# Side-chain swaps in a nanobody against a Legionella malonate decarboxylase subunit

The target is the biotin-independent malonate decarboxylase subunit beta from Legionella sp. PC997.

Target sequence: MILLIDSGGVRLHEANAGELAISEIIRALFEARHHGITTIGVVCGRNGAFGGMGIISACLDYLVINEVGRIGVSGPEVIQAVAGIKAFNSQDRALVWRVYGGKTRYLQDIAQSYVGSNVVAIRSELIAGLDKCTPLDLNSIKQKHNLLKKRVQETQGYQEEGAYLNKVAPKYAATLFDMNEEEFLNAAKSIKS

Starting nanobody, numbered sequentially rather than by an antibody scheme: QVQLVESGGGSVQAGGSLRLSCAASGRYFSFYNMAWFRQAPGKERENVAVILAFDGFTYYAESVKGRFTISRDNAKNTVYLQMNSLKPEDTAVYYCAAFGNGYGGSGPEDLVQYWGQGTQVTVSS

Co-folded model of the target and the binder:
Amino acid sequence: MILLIDSGGVRLHEANAGELAISEIIRALFEARHHGITTIGVVCGRNGAFGGMGIISACLDYLVINEVGRIGVSGPEVIQAVAGIKAFNSQDRALVWRVYGGKTRYLQDIAQSYVGSNVVAIRSELIAGLDKCTPLDLNSIKQKHNLLKKRVQETQGYQEEGAYLNKVAPKYAATLFDMNEEEFLNAAKSIKS
Amino acid sequence: QVQLVESGGGSVQAGGSLRLSCAASGRYFSFYNMAWFRQAPGKERENVAVILAFDGFTYYAESVKGRFTISRDNAKNTVYLQMNSLKPEDTAVYYCAAFGNGYGGSGPEDLVQYWGQGTQVTVSS
Repeated sequence: MILLIDSGGVRLHEANAGELAISEIIRALFEARHHGITTIGVVCGRNGAFGGMGIISACLDYLVINEVGRIGVSGPEVIQAVAGIKAFNSQDRALVWRVYGGKTRYLQDIAQSYVGSNVVAIRSELIAGLDKCTPLDLNSIKQKHNLLKKRVQETQGYQEEGAYLNKVAPKYAATLFDMNEEEFLNAAKSIKS
Repeated sequence: QVQLVESGGGSVQAGGSLRLSCAASGRYFSFYNMAWFRQAPGKERENVAVILAFDGFTYYAESVKGRFTISRDNAKNTVYLQMNSLKPEDTAVYYCAAFGNGYGGSGPEDLVQYWGQGTQVTVSS
């Protein structure tokens, strides 16, 4: 099963209905995995995967992202509105992509594949994702969900994503987000253990 | 249907420390961004700190940077605010907040989905 994900999230006044729908989708993904159905996501659209779709994306077996793609719970404007512009400026595109973008999500193993915007490259990574995915049970999906919970704990204590990158990738932190695809993937081999 | 209950408030001398806790009930705690707000008498409620749901990146008001640390324990459904080097101007009612599962609105009152009832922090000189 392949999901093409391009979603901004749920509206606040609909949050309870959206949470129930997300819960039913996650349960269905667990059932699909139990029956040997591999789930692959593509987050390459301008709207990204936010809110419940961000959570659903993280529960898939294989996730493909590109330079345009973004994954999170809240969009940058929501963070700015709560934290204030001095703490988080949603108009700062470099900041937004450092927090939500494909390079960061690939380095965090939230996305397993980082590709260019070329449709042929995206298709090739989908095929590679099918070959890399083994039949998994519902416990493996639960383990991935628990891994995402654990990552919150691993990144606590860093006030900004820049501080995180300076710790895990000091050689590349200043230049990482200006790299092209090939340069980035080469750097990522050094960063990812 | 998330309920938030703060604890750990109280009185402390300037330079002291306090740790606030926010116990959350309900489903999907780990999928909410969490925040601490405070309101001093006669002032607007202001954000103190934010912790993102997905990766746990943190953002702080300038007035508390380096002194306060927000953290979360998803296994315990709890958010913490460690407050060090407390000053009299930190005296306020502190509120736990959950947000980020929705989209729309223009300020904290529209974007925060759940508020706690607040806990008093008093810092004497």

Every structure and binding effect here is a computed prediction that only experiments could confirm.

## 1. S30T, G56P and F57L

The starting nanobody is our first template. Its Ser30 in CDR1 has no lasting target contact. In CDR2, Gly56 grazes the target's Thr155 and Gln156, while Phe57 rests against Val99, Glu161 and Tyr164.

We try S30T, G56P and F57L together, and the predicted call is sharply reduced binding. The mutant cannot be placed reliably on the target, so there are no new contacts to read and no way to assign blame.

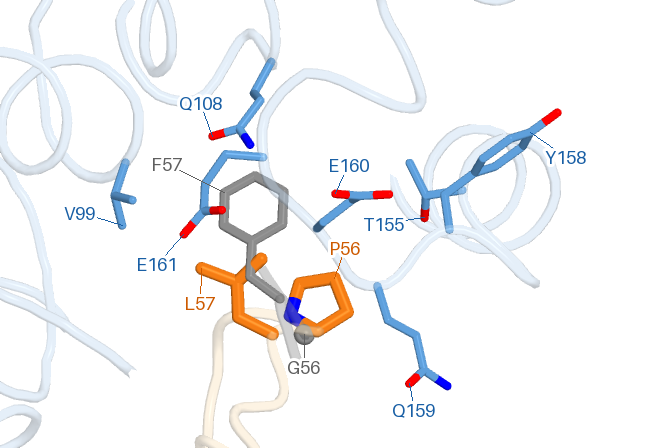
F57L and G56P near the target's Val99, Thr155 and Glu161, with old side chains in gray, new ones in orange and target residues in blue. Dashes in these pictures mark polar contacts in a single prediction; a bond that most other predictions lack is treated as absent in the text.

## 2. F57M

F57M alone changes the CDR2 ring that meets the target's Val99, Glu161 and Tyr164. Built from the template, this mutant is predicted to be the weaker binder.

Met57 reaches Thr155 and keeps Glu161, but lets go of Val99 and Tyr164. The binder's Tyr32 also loses its hydrogen bond to the target's Glu19. A flexible chain probably covers this patch less well than a flat ring, and Phe57 stays.

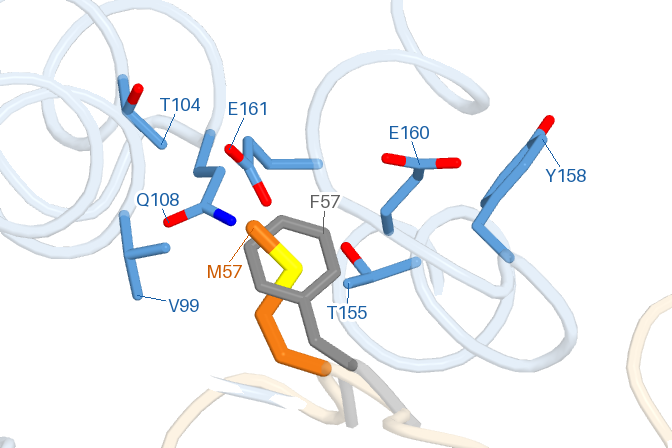
F57M with the target's Val99, Thr155 and Glu161.

## 3. Q113F

The binder's Gln113, in CDR3, lies against the target's Leu12. If we introduce Q113F, the prediction is much looser binding.

The nanobody adopts a different pose, in which Phe113 has no consistent partner. A ring beside a leucine sounds attractive, but this spot may need something slimmer or more polar.

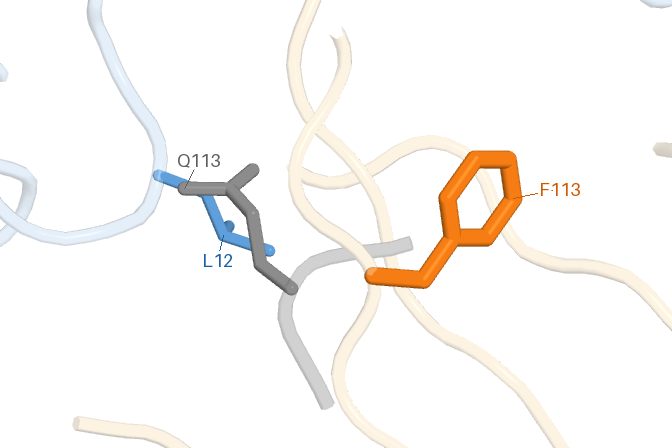
Q113F and the target's Leu12, with the old binder laid onto the new pose.

## 4. G102P

Gly102 in CDR3 only brushes the target's Val10, Arg11 and Leu12. For G102P, the predicted call is enhanced binding.

Pro102 settles against the target's Ile55 and Val73 and makes a backbone hydrogen bond with Gly52. Its neighbor Tyr103 trades a backbone bond to the target's Val10 for contact with Glu19 and Ile22. In this setting, proline may help by stiffening the loop and adding nonpolar surface. This mutant becomes the template.

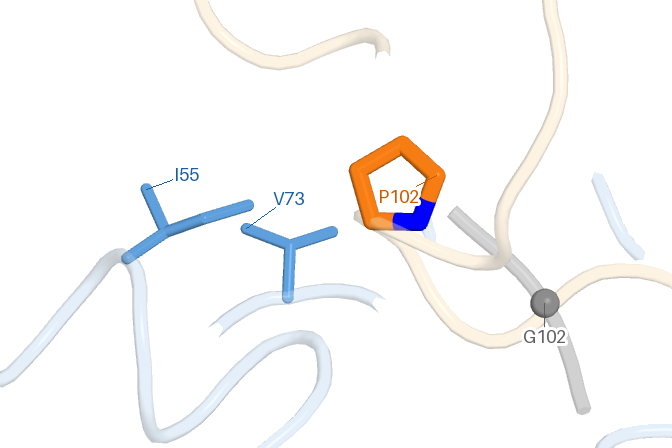
G102P with the target's Ile55 and Val73, the old binder laid onto the new pose.

## 5. G56N, F57L and P108W

The template's Gly56 skims the target from Thr155 to Tyr158, and Phe57 touches Val99, Thr104, Glu161 and Tyr164. Pro108 in CDR3 has no regular partner. The mutant carrying G56N, F57L and P108W is predicted to be a far weaker binder.

No trustworthy pose emerges. Like the first mutant, it alters both Gly56 and Phe57, which casts suspicion on that pair without isolating either.

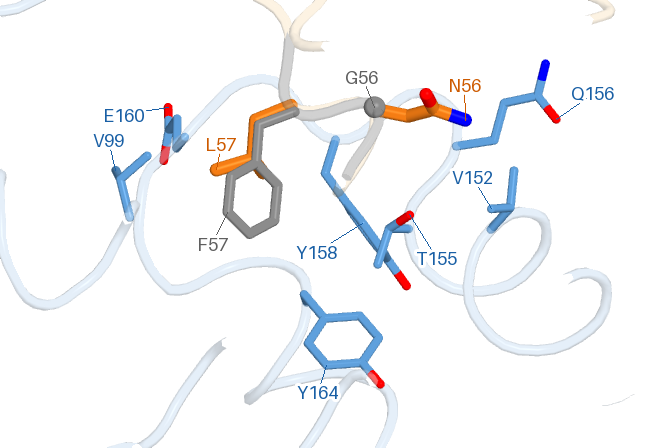
F57L and G56N near the target's Val99, Thr155, Gln156 and Tyr158.

## 6. L52F, G105T and S106E

Leu52 in CDR2 meets the target's Ile79. In CDR3, Gly105 grazes the target's Leu12 and His13, and Ser106 holds no contact. With L52F, G105T and S106E, we see much looser predicted binding.

Phe52 keeps Ile79 and adds Val99, while Thr105 and Glu106 just brush Leu12 and Ala81, respectively. However, the binder's Phe57 and Tyr59 both lose the target's Glu161, and Pro102 loses its bond to Gly52. The larger ring may displace its neighbors, though any of the swaps could be responsible.

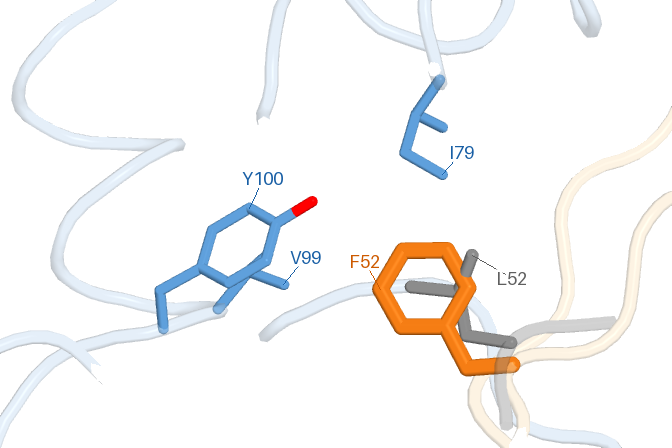
L52F with the target's Ile79, Val99 and Tyr100.

## 7. P108I

Next is P108I, at a CDR3 proline with no persistent target contact in the template. The predicted call is greatly reduced binding.

The mutant finds no dependable pose, so contacts cannot explain the result. Proline restricts the backbone and may be holding the loop in shape, which would also fit the earlier mutant containing P108W.

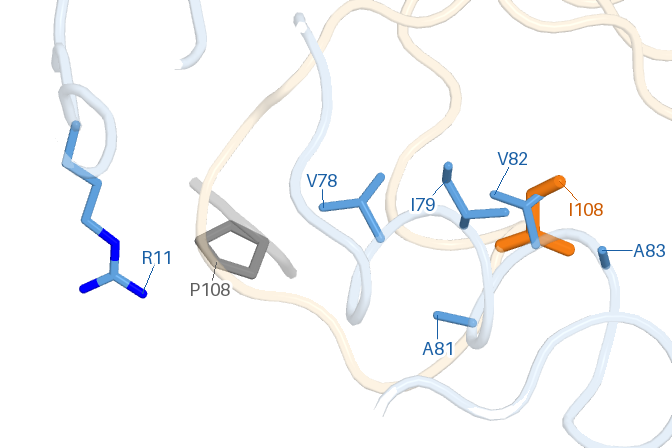
P108I laid onto the earlier design's pose, near the target's Val78, Ala81 and Val82.

## 8. N33D

Asn33 in CDR1 hydrogen-bonds to the target's Ser74. The N33D mutant, built from the template, is predicted to be the stronger binder.

Asp33 bonds to both the side chain and the backbone of Ser74, and touches Val73. A carboxylate can accept hydrogen bonds from a hydroxyl and a backbone NH at once, which likely suits this site. The binder's Phe31 also gains the target's Leu12, Ile22 and Ile26, although Pro102 loses its bond to Gly52. N33D joins G102P in the template.

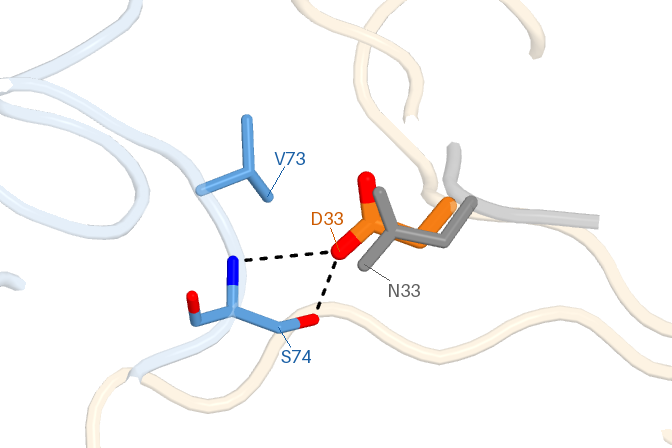
N33D with the target's Val73 and Ser74.

## 9. G56A

The binder's Gly56 sits in light contact with the target's Thr155 and Gln156. If we introduce G56A, we can expect looser binding.

Ala56 presses against Gln156, while the binder's Phe31 loses the target's Leu12 and Ile22. Even a methyl group may crowd this close approach, or the CDR2 turn may need a backbone shape that comes easily only to glycine.

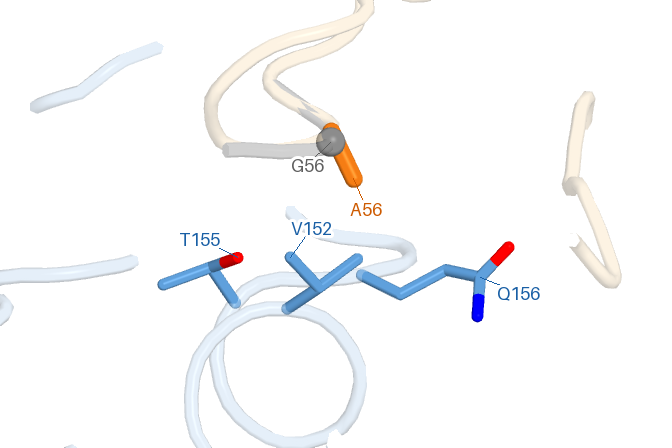
G56A with the target's Val152, Thr155 and Gln156.

## 10. F99L, P102G and V112I

These swaps all fall in CDR3. Phe99 touches the target's Ser74, Val78 and Val82. Pro102 now lies against the target's Gly9, Val10, Arg11 and Phe50, with a backbone bond to Gly75. Val112 has no stable contact. For F99L, P102G and V112I together, the predicted call is enhanced binding.

Leu99 retains Ser74 and Val82, while Gly102 and Ile112 touch the target only lightly. Over in CDR2, Asp55 gains a backbone bond with the target's Gln156. The nanobody may be seating itself better overall, but no single swap can take the credit. All three enter the template, undoing G102P, so that proline's value seems to depend on its surroundings.

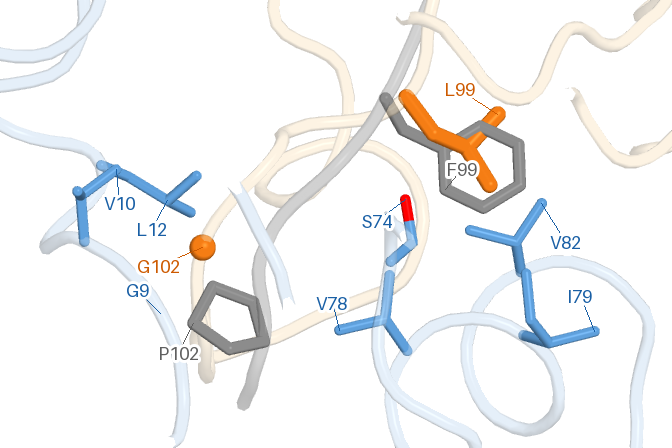
P102G and F99L with the target's Val10, Leu12, Ser74, Val78 and Val82.

## 11. L111W

Leu111 in CDR3 covers the target's Val78, Ala81 and Val82. The L111W mutant is predicted to be neither stronger nor weaker than the template.

Trp111 covers the same residues, and the binder's Val50 picks up the target's Ala83. This nonpolar helix face apparently has room for a larger side chain without rewarding it. We keep Leu111.

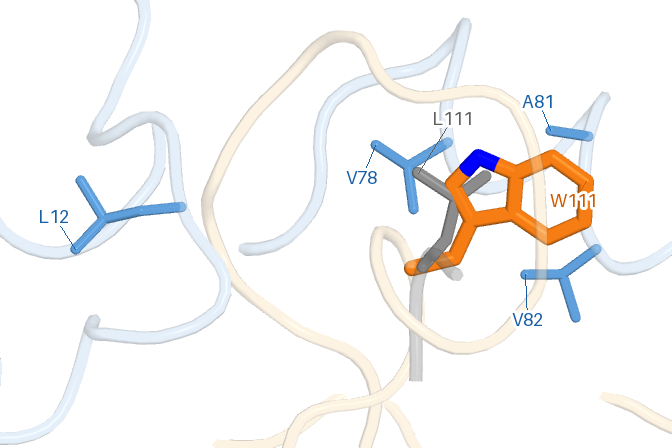
L111W with the target's Val78, Ala81 and Val82.

## 12. T58F

Thr58 in CDR2 nestles against the target's Gly157 and hydrogen-bonds to its backbone, while also pairing backbone to backbone with Tyr158. With T58F, the modelled result is looser binding.

Phe58 lies against Tyr158 and Gln159 without those bonds. The binder's Asp55 also loses its backbone bonds to the target's Thr155 and Gln156. The ring seems to disturb a hydrogen-bond network that a small hydroxyl side chain supports.

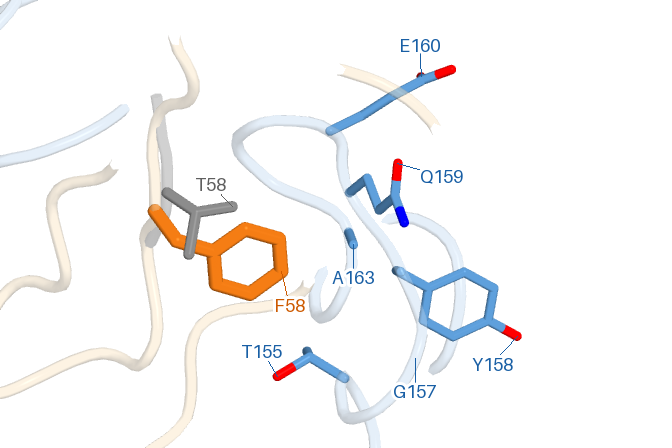
T58F with the target's Gly157, Tyr158 and Gln159.

## 13. R27K, L52V and F57Y

The binder's Arg27 in CDR1 sits near a like charge, the target's own Arg27. Leu52 touches the target's Ile79, and Phe57 spans Val99 and Tyr158 through Glu161. For R27K, L52V and F57Y, the predicted call is reduced binding.

Tyr57 preserves the ring's contacts and adds hydrogen bonds to Glu161, but neither Lys27 nor Val52 holds on to the target. Valine may be too short to reach Ile79, although this combination cannot separate the effects.

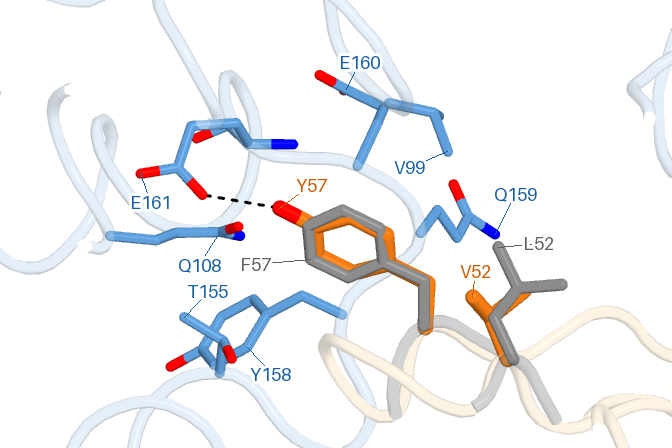
F57Y and L52V, shown with the target's Val99, Tyr158 and Glu161.

## 14. F54E

Phe54 in CDR2 fits among the target's Gly54, Ala58, Ile71, Gly72, Val73, Arg105 and Ile110. Built from the template, the F54E mutant is the weaker predicted binder.

Glu54 keeps only Gly72 and forms no salt bridge with Arg105. The pocket is largely nonpolar, so glutamate probably leaves it poorly filled while bringing a charge that is costly to bury.

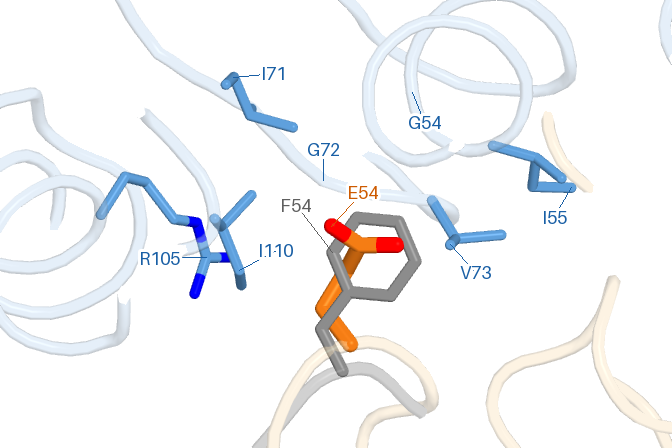
F54E with the target's Ile71, Gly72, Val73, Arg105 and Ile110.

## 15. Y103P

Tyr103 in CDR3 once again shares a backbone hydrogen bond with the target's Val10. If we introduce Y103P, the prediction is looser binding.

Pro103 makes no lasting contact, and the binder's Tyr59 loses the target's Ile79. Proline has no backbone NH and limits how the chain can bend, either of which could break the pairing with Val10.

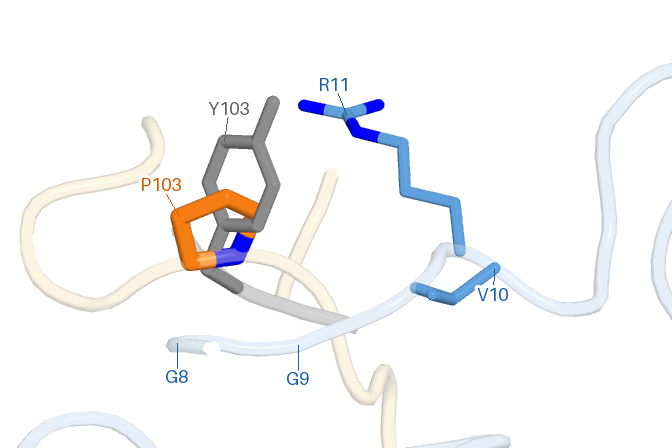
Y103P beside the target's Gly9, Val10 and Arg11.

## 16. G56L

In the current template, Gly56 makes a backbone hydrogen bond with the target's Gly157. For G56L, the predicted call is strongly reduced binding.

Leu56 leans on Gln156 and the Gly157 bond disappears. The binder's Ile51 and Asp55 lose their links to the target's Gln156, and Phe57 loses Gln159. Together with G56A, this suggests that a side chain here pushes CDR2 away from the target loop.

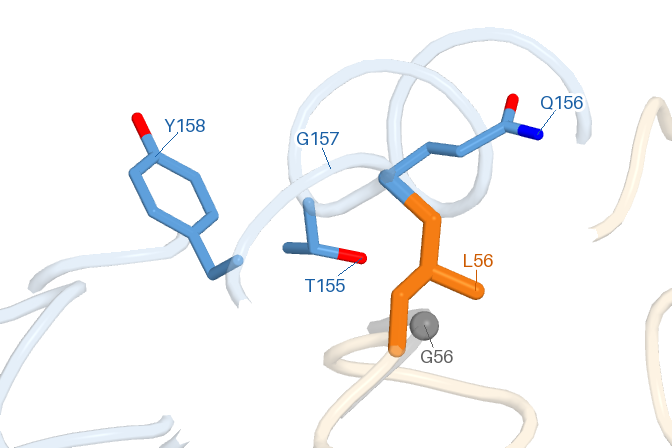
G56L with the target's Thr155, Gln156, Gly157 and Tyr158.

## 17. Y59W, L99Q and G104D

Tyr59 in CDR2 contacts the target's Ile79, Ala87, Phe88 and Gln159, and bonds to the Gln159 backbone. In CDR3, Leu99 meets the target's Ser74 and Val82, while Gly104 skims Leu12 and Val78. The mutant with Y59W, L99Q and G104D is predicted to be a much weaker binder.

Its position on the target is too uncertain to interpret. Extra bulk at 59 or polar groups beside nonpolar target residues could each be the cause. The template stands.

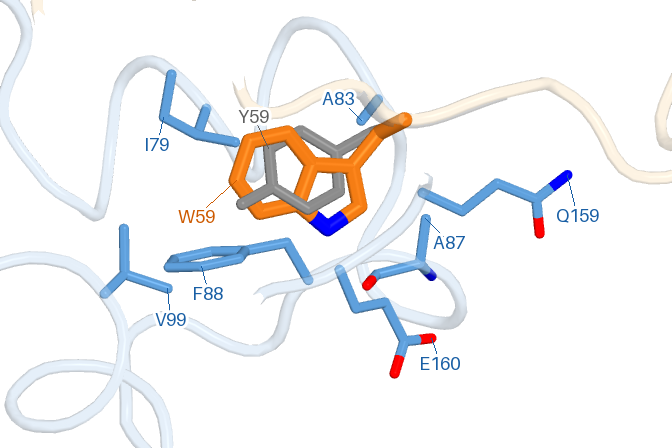
Y59W with the target's Ile79, Ala87, Phe88 and Gln159.

## What this target wants

The best design is mutant 10, which differs from the start by N33D, F99L and V112I. It has a confidently modelled interface and is predicted to bind far better than the original.

Final nanobody: QVQLVESGGGSVQAGGSLRLSCAASGRYFSFYDMAWFRQAPGKERENVAVILAFDGFTYYAESVKGRFTISRDNAKNTVYLQMNSLKPEDTAVYYCAALGNGYGGSGPEDLIQYWGQGTQVTVSS

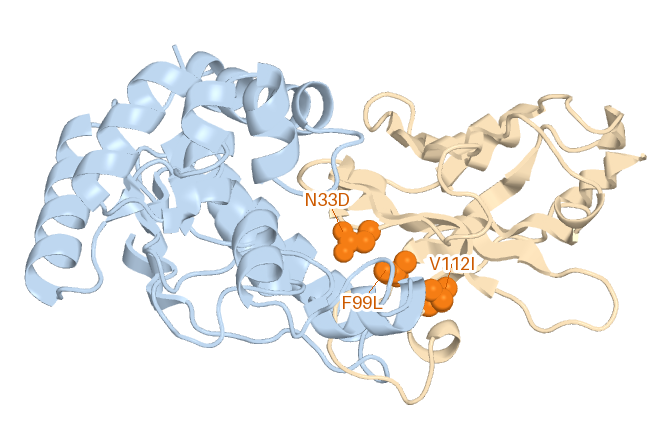
The final complex, with the target in pale blue, the binder in pale orange and side chains that differ from the start as orange spheres.

The predictions favor a CDR2 that combines aromatic packing with a close backbone fit. The binder's Phe54 fills the pocket around the target's Ile71, Val73 and Ile110, and Asp55 forms a salt bridge with Arg105. Glycine at 56 and threonine at 58 appear to let the loop hydrogen-bond along the target's Thr155 to Tyr158. Phe57 covers the target's Val99, while Leu52 and Tyr59 meet Ile79.

In CDR1, the modelled preference is aspartate at 33, gripping the target's Ser74. CDR3 brings nonpolar side chains at 99 and 111 to the target helix around Val82, with leucine and tryptophan about equal at 111. It seems to benefit from keeping Pro108, a backbone at 103 that can pair with the target's Val10, and Gln113, which ends up bonded to the target's Glu19.

The predictions argue against adding a side chain at 56, or placing glutamate at 54, methionine at 57, proline at 103, or phenylalanine at 58 or 113. They also urge care with residues like Gly56 and Pro108, which can matter even when they hardly touch the target.